# Side-chain changes in a minibinder against the toxin CcdB

The binder covers a largely hydrophobic surface of the toxin CcdB, formed by the target's C-terminal helix, neighbouring strands and nearby loops. All structures and binding effects described here come from computation, and none has been measured.

Target sequence: MDRGARPAAGEISPVLMAQFDVYRVESGALVVDCQTDSLSHFTTRVVVPLVRSADAPSPTTQLHPVLEFEGKAYVLATHLLTAVPVSDLQGRAGSLAQEEYRIRNALDMLLTGV

Starting binder, 71 residues: SNMKEEMKKELAIVYIAQFIAFIKALGKDPYELSKKEVEELLEEFYKENPEAKKFFEENKKYLERLYSLLN

A model of the two together, with the target as the first chain:
């Protein structure tokens, strides 16, 4: 059957990925895919870790906003951004697209320093 | 906003993130390096990523931001 088939576990096509999708990576950590959709041809994705707020107490800031995901509070650890191969993003856990402006503001602040 | 400038911001994020990943793949902590060490690693990164080299040469403000982030 070919109707609505998703890639097999362990494979995600770049064209099926959306900015602000959340993945659980092999270590068990949650990361946010921050790669803009217009740059989906790269073989890597820009990711930012989500760190449990209860495990790393810090006030919410524009650079490190506190976001809710799956009923829990996480700090967007924007300063820890990195790139991973698309193949590492296997365990899609959901989306933070509703938090787009806070995530974009954090990235912009990181990039510009203001 | 200027669409070309917004694309440059998005590319800068990609290249900075890729450089950070390159450093980590060598077993180094990107945030414990001197500026000289960052410069040396960046030259190694450019050998495999000539388009990133061209980008930072044409967009020096983002190169300076990269140094500020890692130093």
């Amino acid at each position: 059957m070919d109707r609505g088939a998703r890639p097999a576990a362990g494979e995600i096509s770049p064209v099926l990925m959306a900015q602000f999708d959340v993945y659980r990576v092999e270590s068990g950590a949650l990361v946010v895919d921050c790669q803009t959709d217009s740059l989906s041809h790269f073989t890597t994705r820009v990711v930012v870790p989500l760190v449990r707020s209860a495990d790393a107490p810090s006030p919410t800031t524009q650079l490190h906003p506190v976001l809710e995901f799956e009923g829990k509070a996480y700090v967007l650890a924007t300063h820890l951004l990195t790139a991973v191969p698309v193949s590492d993003l296997q365990g899609r856990a959901g989306s933070l697209a509703q938090e787009e402006y806070r995530i974009r503001n954090a990235l912009d602040m990181l990039l510009t320093g203001v | 906003s200027n669409m070309k400038e917004e694309m440059k911001k998005e590319l800068a994020i990609v290249y900075i993130a890729q450089f950070i990943a390159f450093i980590k793949a060598l077993g180094k902590d990107p945030y414990e390096l001197s500026k000289k060490e960052v410069e040396e690693l960046l030259e190694e990164f450019y050998k495999e990523n000539p388009e990133a080299k061209k980008f930072f040469e044409e967009n020096k403000k983002y190169l300076e931001r990269l140094y500020s982030l890692l130093n």

The binder's first helix supplies most of the interface, lying against target Leu39, Phe42, Val46, Leu81 to Ala83, and Leu111. Its fourth helix meets target Leu110 to Thr112. Each candidate is made from the baseline, the best design so far, and compared with it.

## I13L, A21V and R65H

Together, I13L, A21V and R65H are predicted to impair binding severely. In the baseline, binder Ile13 rests against target Val46 and Leu111, and binder Ala21 against target Ala83, while binder Arg65 hydrogen-bonds to the target backbone at Leu110 and Leu111. The candidate cannot be placed reliably, so no single change can be blamed.

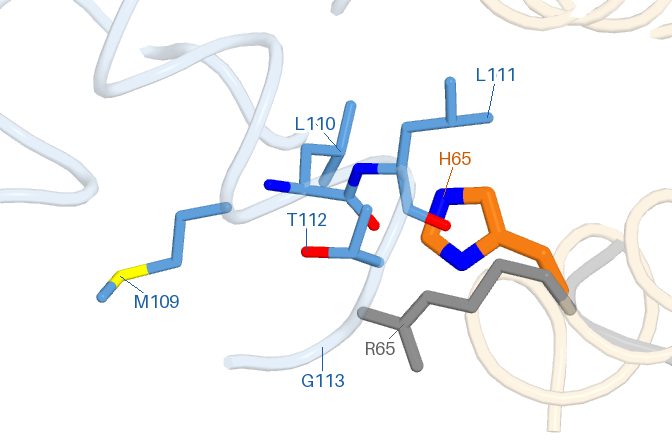
R65H overlaid on the baseline pose near target Leu110 to Thr112, with the old side chain gray, the new one orange and target residues blue. Each close-up shows one of several predicted models, with close polar atoms joined by dashes; the text goes by what most predictions agree on, which may be fewer bonds.

## M7W, E10S and Y62T

The candidate with M7W, E10S and Y62T is a far poorer predicted binder. The original side chains touch target Leu39, Thr36 and Leu111, respectively. Serine and threonine may be too short to keep their contacts, although there is no dependable model to confirm this.

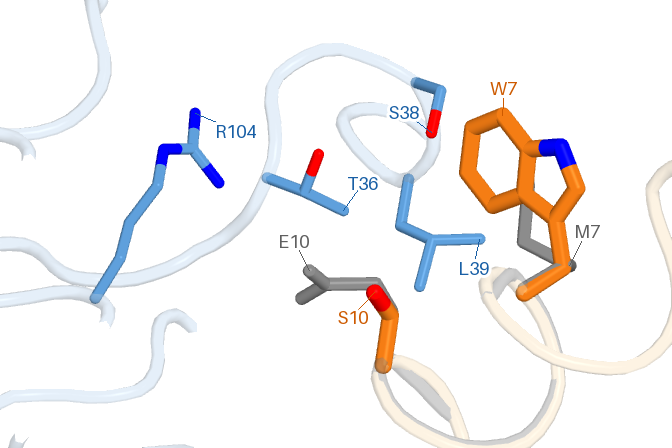
M7W and E10S overlaid on the baseline pose near target Thr36, Leu39 and Arg104.

## K9Y, A17N, I20V and Y31V

Predicted binding is greatly reduced by K9Y, A17N, I20V and Y31V. Binder Ala17 normally nestles against target Val46, Leu81, Thr82 and Ala83, sharing a backbone hydrogen bond with the last. The new contacts are uncertain, but asparagine plausibly crowds this close approach.

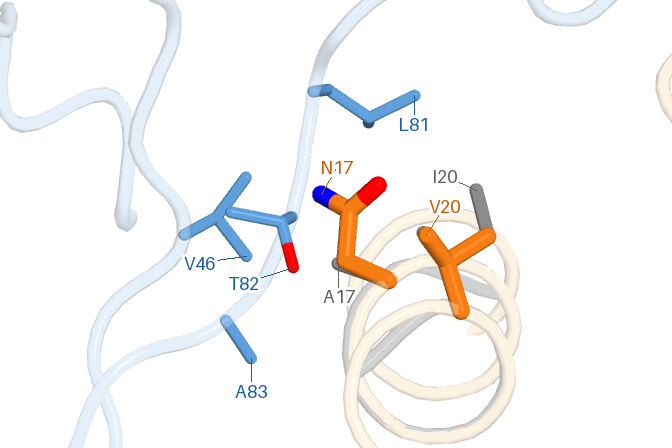
A17N and I20V overlaid on the baseline pose near target Val46 and Leu81 to Ala83.

## K9F, L11S, A21F and Y31F

With K9F, L11S, A21F and Y31F, predicted binding is essentially unchanged. Binder Phe9 gives up a salt bridge to target Asp108 but lies against that residue, Leu107 and Leu111. Binder Phe21 reaches target Pro85 as well as Ala83. Meanwhile, binder Ser11 loses most of the packing on target Leu39 and Phe42, and binder Phe31 lacks the hydroxyl that bonded to the backbone of target His79. Gains and losses may cancel, and the starting design remains the baseline.

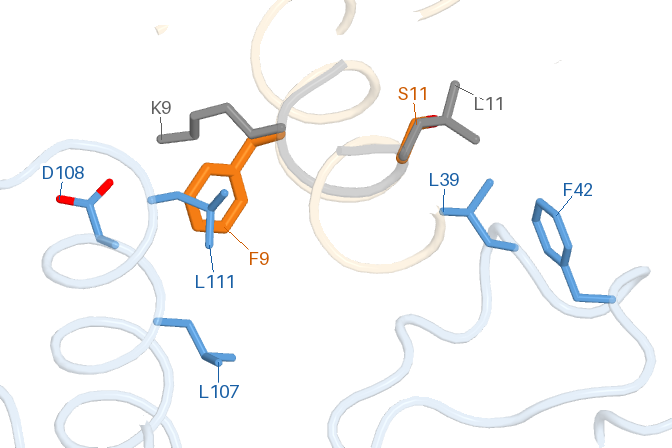
K9F and L11S with target Leu39, Phe42, Leu107, Asp108 and Leu111.

## K9D, A12R, I13N and Y15E

The combination of K9D, A12R, I13N and Y15E is expected to reduce affinity sharply. No reliable pose emerges, but the chemistry suggests reasons. Binder Asp9 would face the like charge of target Asp108, and the other changes put polar or charged groups against hydrophobic target Val46, Leu111 and Phe42.

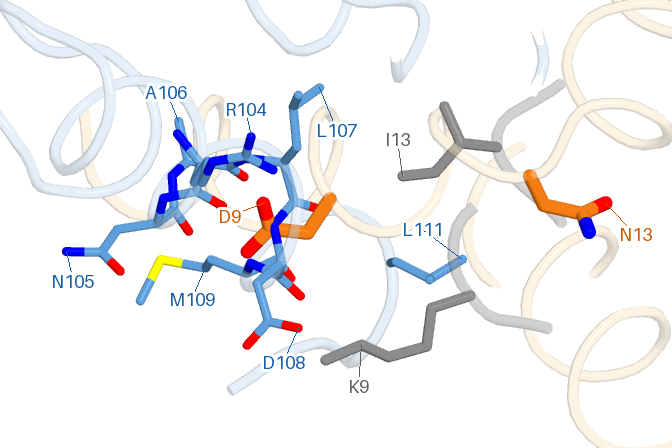
I13N and K9D overlaid on the baseline pose near target Leu107, Asp108 and Leu111.

## E10Y, I13L and N71Q

The candidate carrying E10Y, I13L and N71Q outperforms the baseline in silico. Binder Tyr10 keeps the contact with target Thr36 and adds a hydrogen bond to Arg104. Binder Leu13 packs against target Leu107 and Leu111, where isoleucine met Val46 and Leu111, so its different branching may suit the target helix. Binder residue 71 makes no lasting contact in either form. The contributions cannot be separated, and all three changes enter the new baseline.

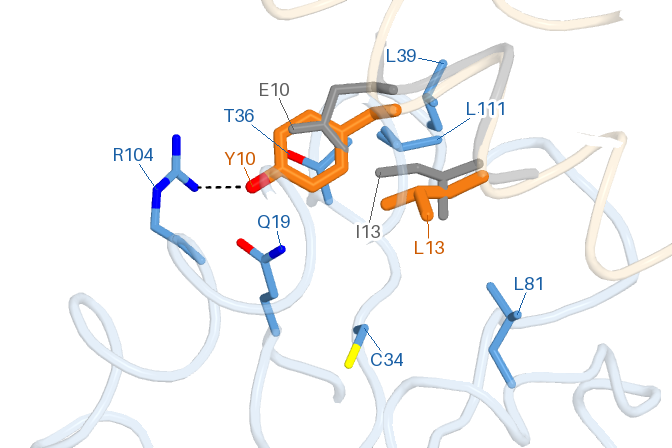
I13L and E10Y with target Thr36, Leu81, Arg104 and Leu111.

## Y10N, Q18R and I20L

Introducing Y10N, Q18R and I20L gives a much poorer predicted binder. The changes replace two hydrogen-bonding binder residues, Tyr10 and Gln18, whose target partners are Arg104 and Thr44. Losing those bonds could contribute, but the candidate's position is too uncertain to tell.

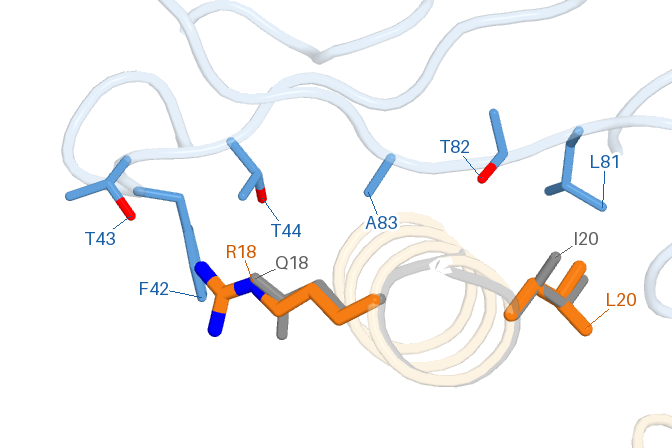
Q18R and I20L overlaid on the baseline pose near target Thr44, Leu81 and Thr82.

## M3P, K4E, Y10E and K24Q

As a set, M3P, K4E, Y10E and K24Q are predicted to improve binding. The restored binder Glu10 still touches target Thr36 and replaces tyrosine's hydrogen bond with a salt bridge to target Arg104. Binder Gln24 hydrogen-bonds to target Thr82, which lysine only grazed, and binder Val14 gains contact with target Gln35. Binder residues 3 and 4 have no steady contact before or after.

The polar pairings are a plausible source of the gain. However, the starting design has the same glutamate without the bridge, so that pairing appears to depend on context. This candidate becomes the baseline.

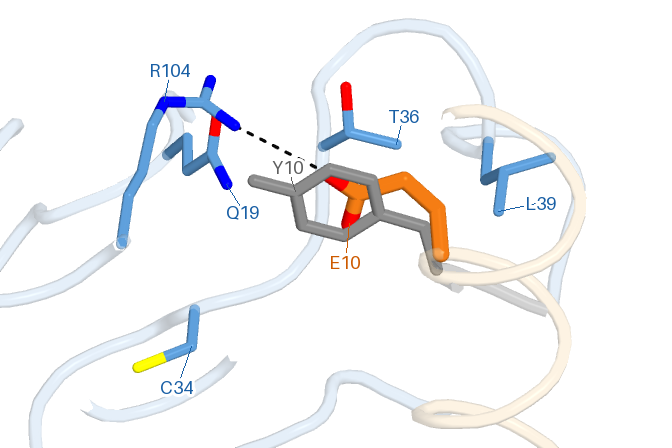
Y10E with target Thr36, Leu39 and Arg104.

## K9P, I20A and R65H

The K9P, I20A and R65H candidate underperforms badly in silico, and its placement is unresolved. Proline at binder position 9 cannot pair with target Asp108 and may distort the main helix. Alanine at binder position 20 offers less surface than isoleucine to target Leu81 and Thr82.

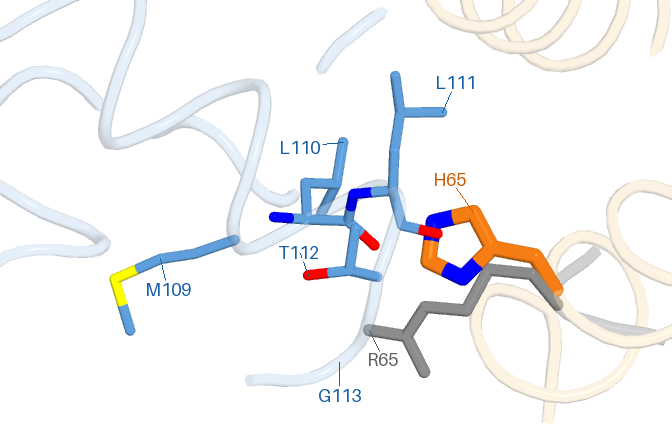
R65H overlaid on the baseline pose near target Met109 to Gly113.

## E10V, L13Q, A17F and R65K

A large loss of affinity is expected from E10V, L13Q, A17F and R65K. Without a trustworthy pose, the explanation rests on the old contacts. Valine removes the charge facing target Arg104, glutamine brings an amide to target Leu107 and Leu111, and phenylalanine probably overfills the space around binder Ala17.

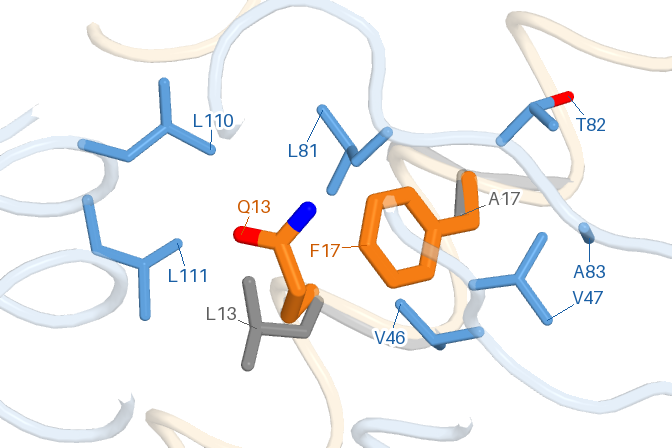
A17F and L13Q overlaid on the baseline pose near target Val46, Leu81, Ala83 and Leu111.

## K9I, L13W, Y15F and I20D

Predicted binding is much reduced with K9I, L13W, Y15F and I20D. The binder adopts a different pose, in which its Trp13 lies against target Ala54, His64, Val75, Ala77 and His79, and its Asp20 hydrogen-bonds to target Arg52 and Ser53. Binder positions 9 and 15 lose their contacts. The shift may mean that the original site accommodates the bulky ring or the new charge poorly.

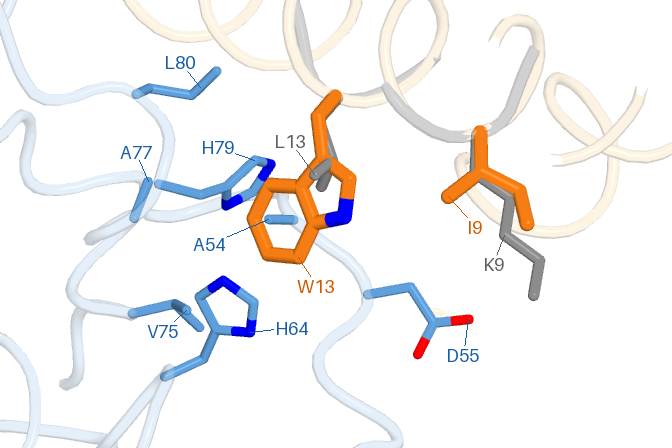
L13W and K9I near target Ala54, His64, Val75 and His79, with the baseline binder overlaid on the candidate's pose.

## A17L, Q18W, R65T and L69V

Combining A17L, Q18W, R65T and L69V is predicted to impair binding greatly, and yields no credible complex. Leucine may be too large for binder position 17, and tryptophan replaces the amide bonded to target Thr44. The other two changes shorten side chains that reached target Leu110.

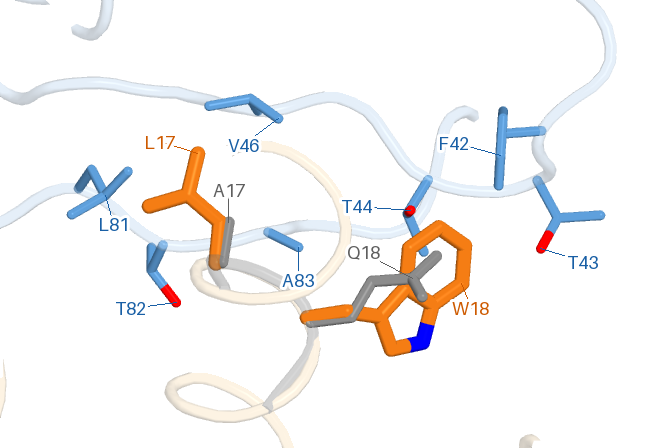
A17L and Q18W overlaid on the baseline pose near target Thr44, Val46 and Ala83.

## Q24K, K60P, R65F and Y67K

The changes Q24K, K60P, R65F and Y67K leave predicted binding about the same. Binder Phe65 lies against target Leu110 and Leu111 without arginine's hydrogen bond, and binder Lys24 gives up the bond to target Thr82. Binder positions 60 and 67 have no steady contact. Neither hydrogen bond seems indispensable here, perhaps because the aromatic ring compensates. The baseline is kept.

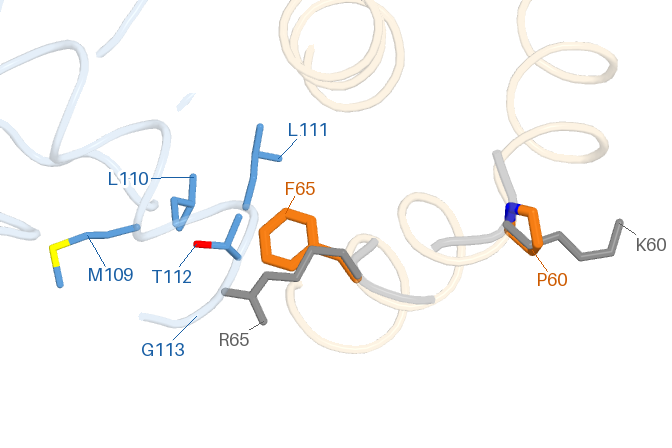
R65F and K60P with target Leu110, Leu111 and Thr112.

## L13M, Y15V, Y62M and R65F

The candidate with L13M, Y15V, Y62M and R65F is a poorer predicted binder. Binder Met13 adds a contact with target Leu81, and binder Phe65 again meets target Leu110 and Leu111. However, binder Val15 and Met62 lose the tyrosines' contacts with target Phe42 and Leu111. The salt bridge to target Arg104 also disappears, and binder Ala17 and Ile20 no longer pack against target Leu81. These losses probably outweigh the added packing.

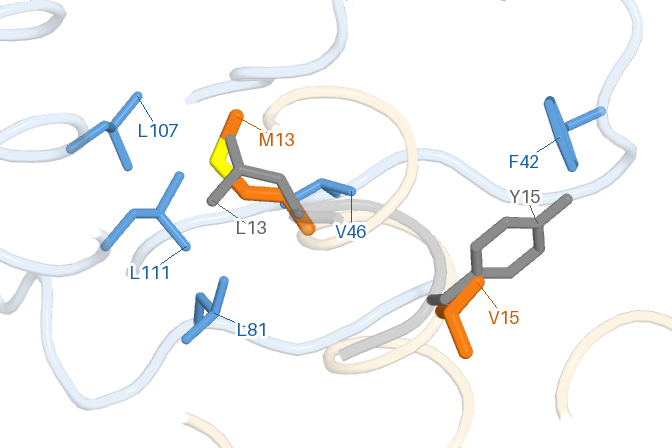
L13M and Y15V with target Phe42, Leu81, Leu107 and Leu111.

## L13A, A17G, I20L and A21I

Affinity is expected to fall steeply with L13A, A17G, I20L and A21I. The new interface cannot be modelled reliably. Alanine at binder position 13 likely leaves a gap beside target Leu107 and Leu111, while glycine removes the methyl group facing the target strands and may loosen the helix.

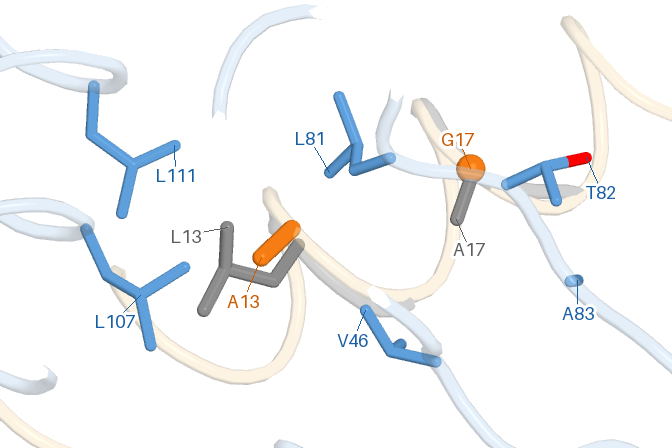
A17G and L13A overlaid on the baseline pose near target Val46, Ala83, Leu107 and Leu111.

## E10Q, Y15K, Q18F and Y31N

With E10Q, Y15K, Q18F and Y31N, the candidate underperforms by a wide margin in silico. The replaced residues provide the salt bridge to target Arg104, packing on target Phe42, and hydrogen bonds to target Thr44 and His79. The cost may be cumulative, though no settled pose shows which contacts survive.

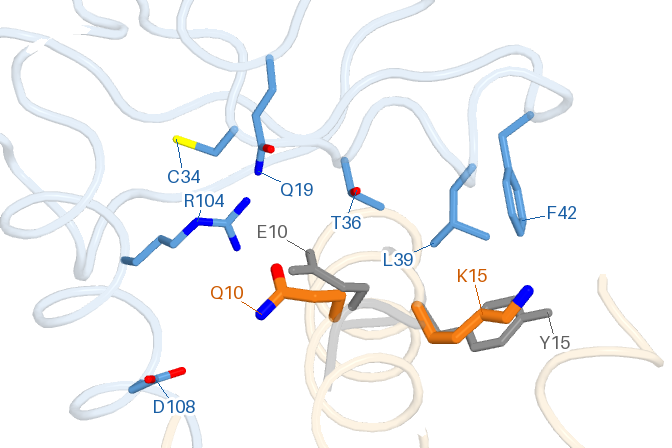
E10Q and Y15K overlaid on the baseline pose near target Thr36, Phe42 and Arg104.

## E10H, A17M and R65M

E10H, A17M and R65M produce a far poorer predicted binder, with no well-defined pose. Histidine lacks the negative charge that pairs with target Arg104, and binder Met65 cannot reproduce arginine's hydrogen bond to target Leu110. Methionine may also crowd binder position 17.

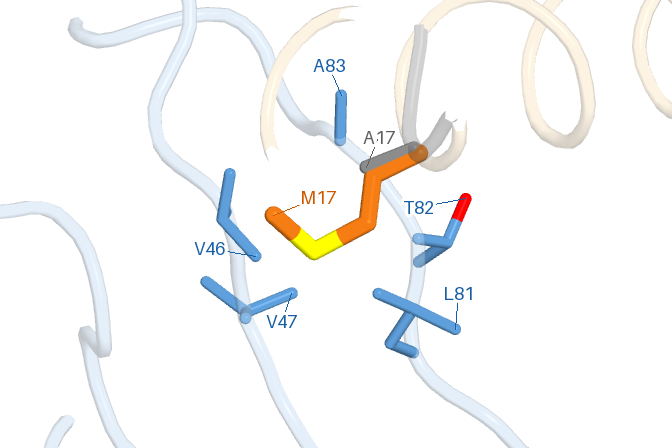
A17M overlaid on the baseline pose near target Val46 and Leu81 to Ala83.

## A12K, L13Q and R65H

Predicted binding is sharply reduced by A12K, L13Q and R65H. In the baseline, binder Ala12 just brushes target Leu111, and binder Leu13 covers target Leu107 and Leu111. The new geometry is uncertain, but a charge and an amide would be costly to bury against these leucines.

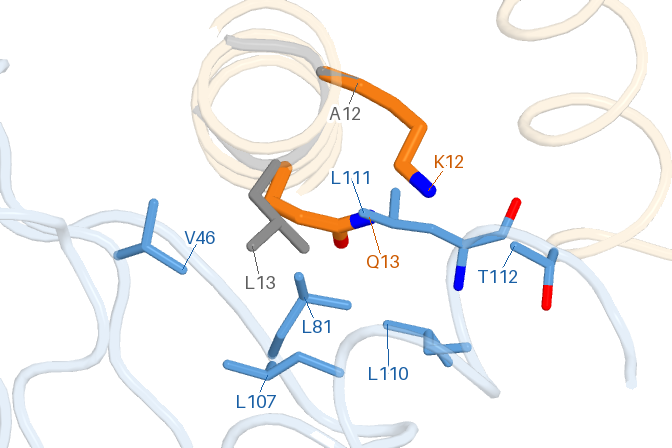
L13Q and A12K overlaid on the baseline pose near target Leu107, Leu110 and Leu111.

## The final design and what the predictions favor

The best design is the candidate made with M3P, K4E, Y10E and K24Q. It is a far better predicted binder than the start, with a confidently modelled interface, and its net changes are M3P, K4E, I13L, K24Q and N71Q.

Final sequence: SNPEEEMKKELALVYIAQFIAFIQALGKDPYELSKKEVEELLEEFYKENPEAKKFFEENKKYLERLYSLLQ

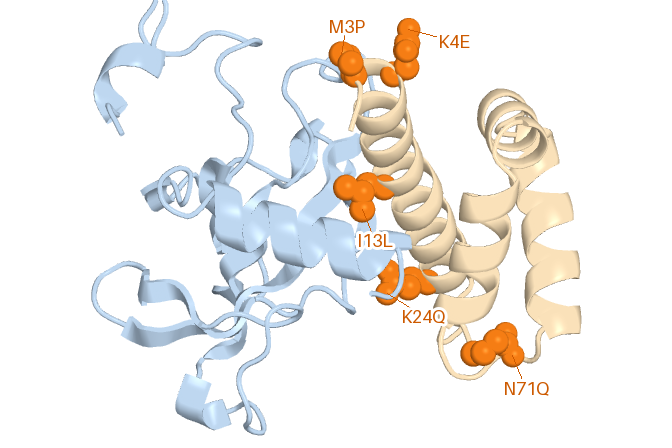
The whole final complex, with the target pale blue, the binder pale orange and side chains that differ from the start as orange spheres.

The predictions favor a helix with a closely fitted hydrophobic face. Binder Leu13 covers target Leu107 and Leu111, while binder Met7, Leu11, Val14 and Tyr15 cover the patch around target Leu39 and Phe42. Binder Ala17 and Ile20 meet the target at Leu81 to Ala83. Alanine appears to be the preferred size at position 17: every candidate replacing it fares far worse in silico, although each carries other changes too.

Around this core, the favored design pairs binder Glu10 with target Arg104 and binder Lys9 with target Asp108. Binder Gln18 and Gln24 hydrogen-bond to target Thr44 and Thr82, and binder Tyr62, Arg65 and Leu69 cover the end of the target helix. Phenylalanine is tolerated at binder positions 9, 21, 31 and 65 in certain combinations, without a net gain.

The predictions argue against bulk or glycine at binder position 17, and against polar, very small or very large side chains at position 13. They also disfavor charges facing the hydrophobic patches and proline within the contacting stretch of the main helix. Because all changes come in groups, these preferences remain inferences.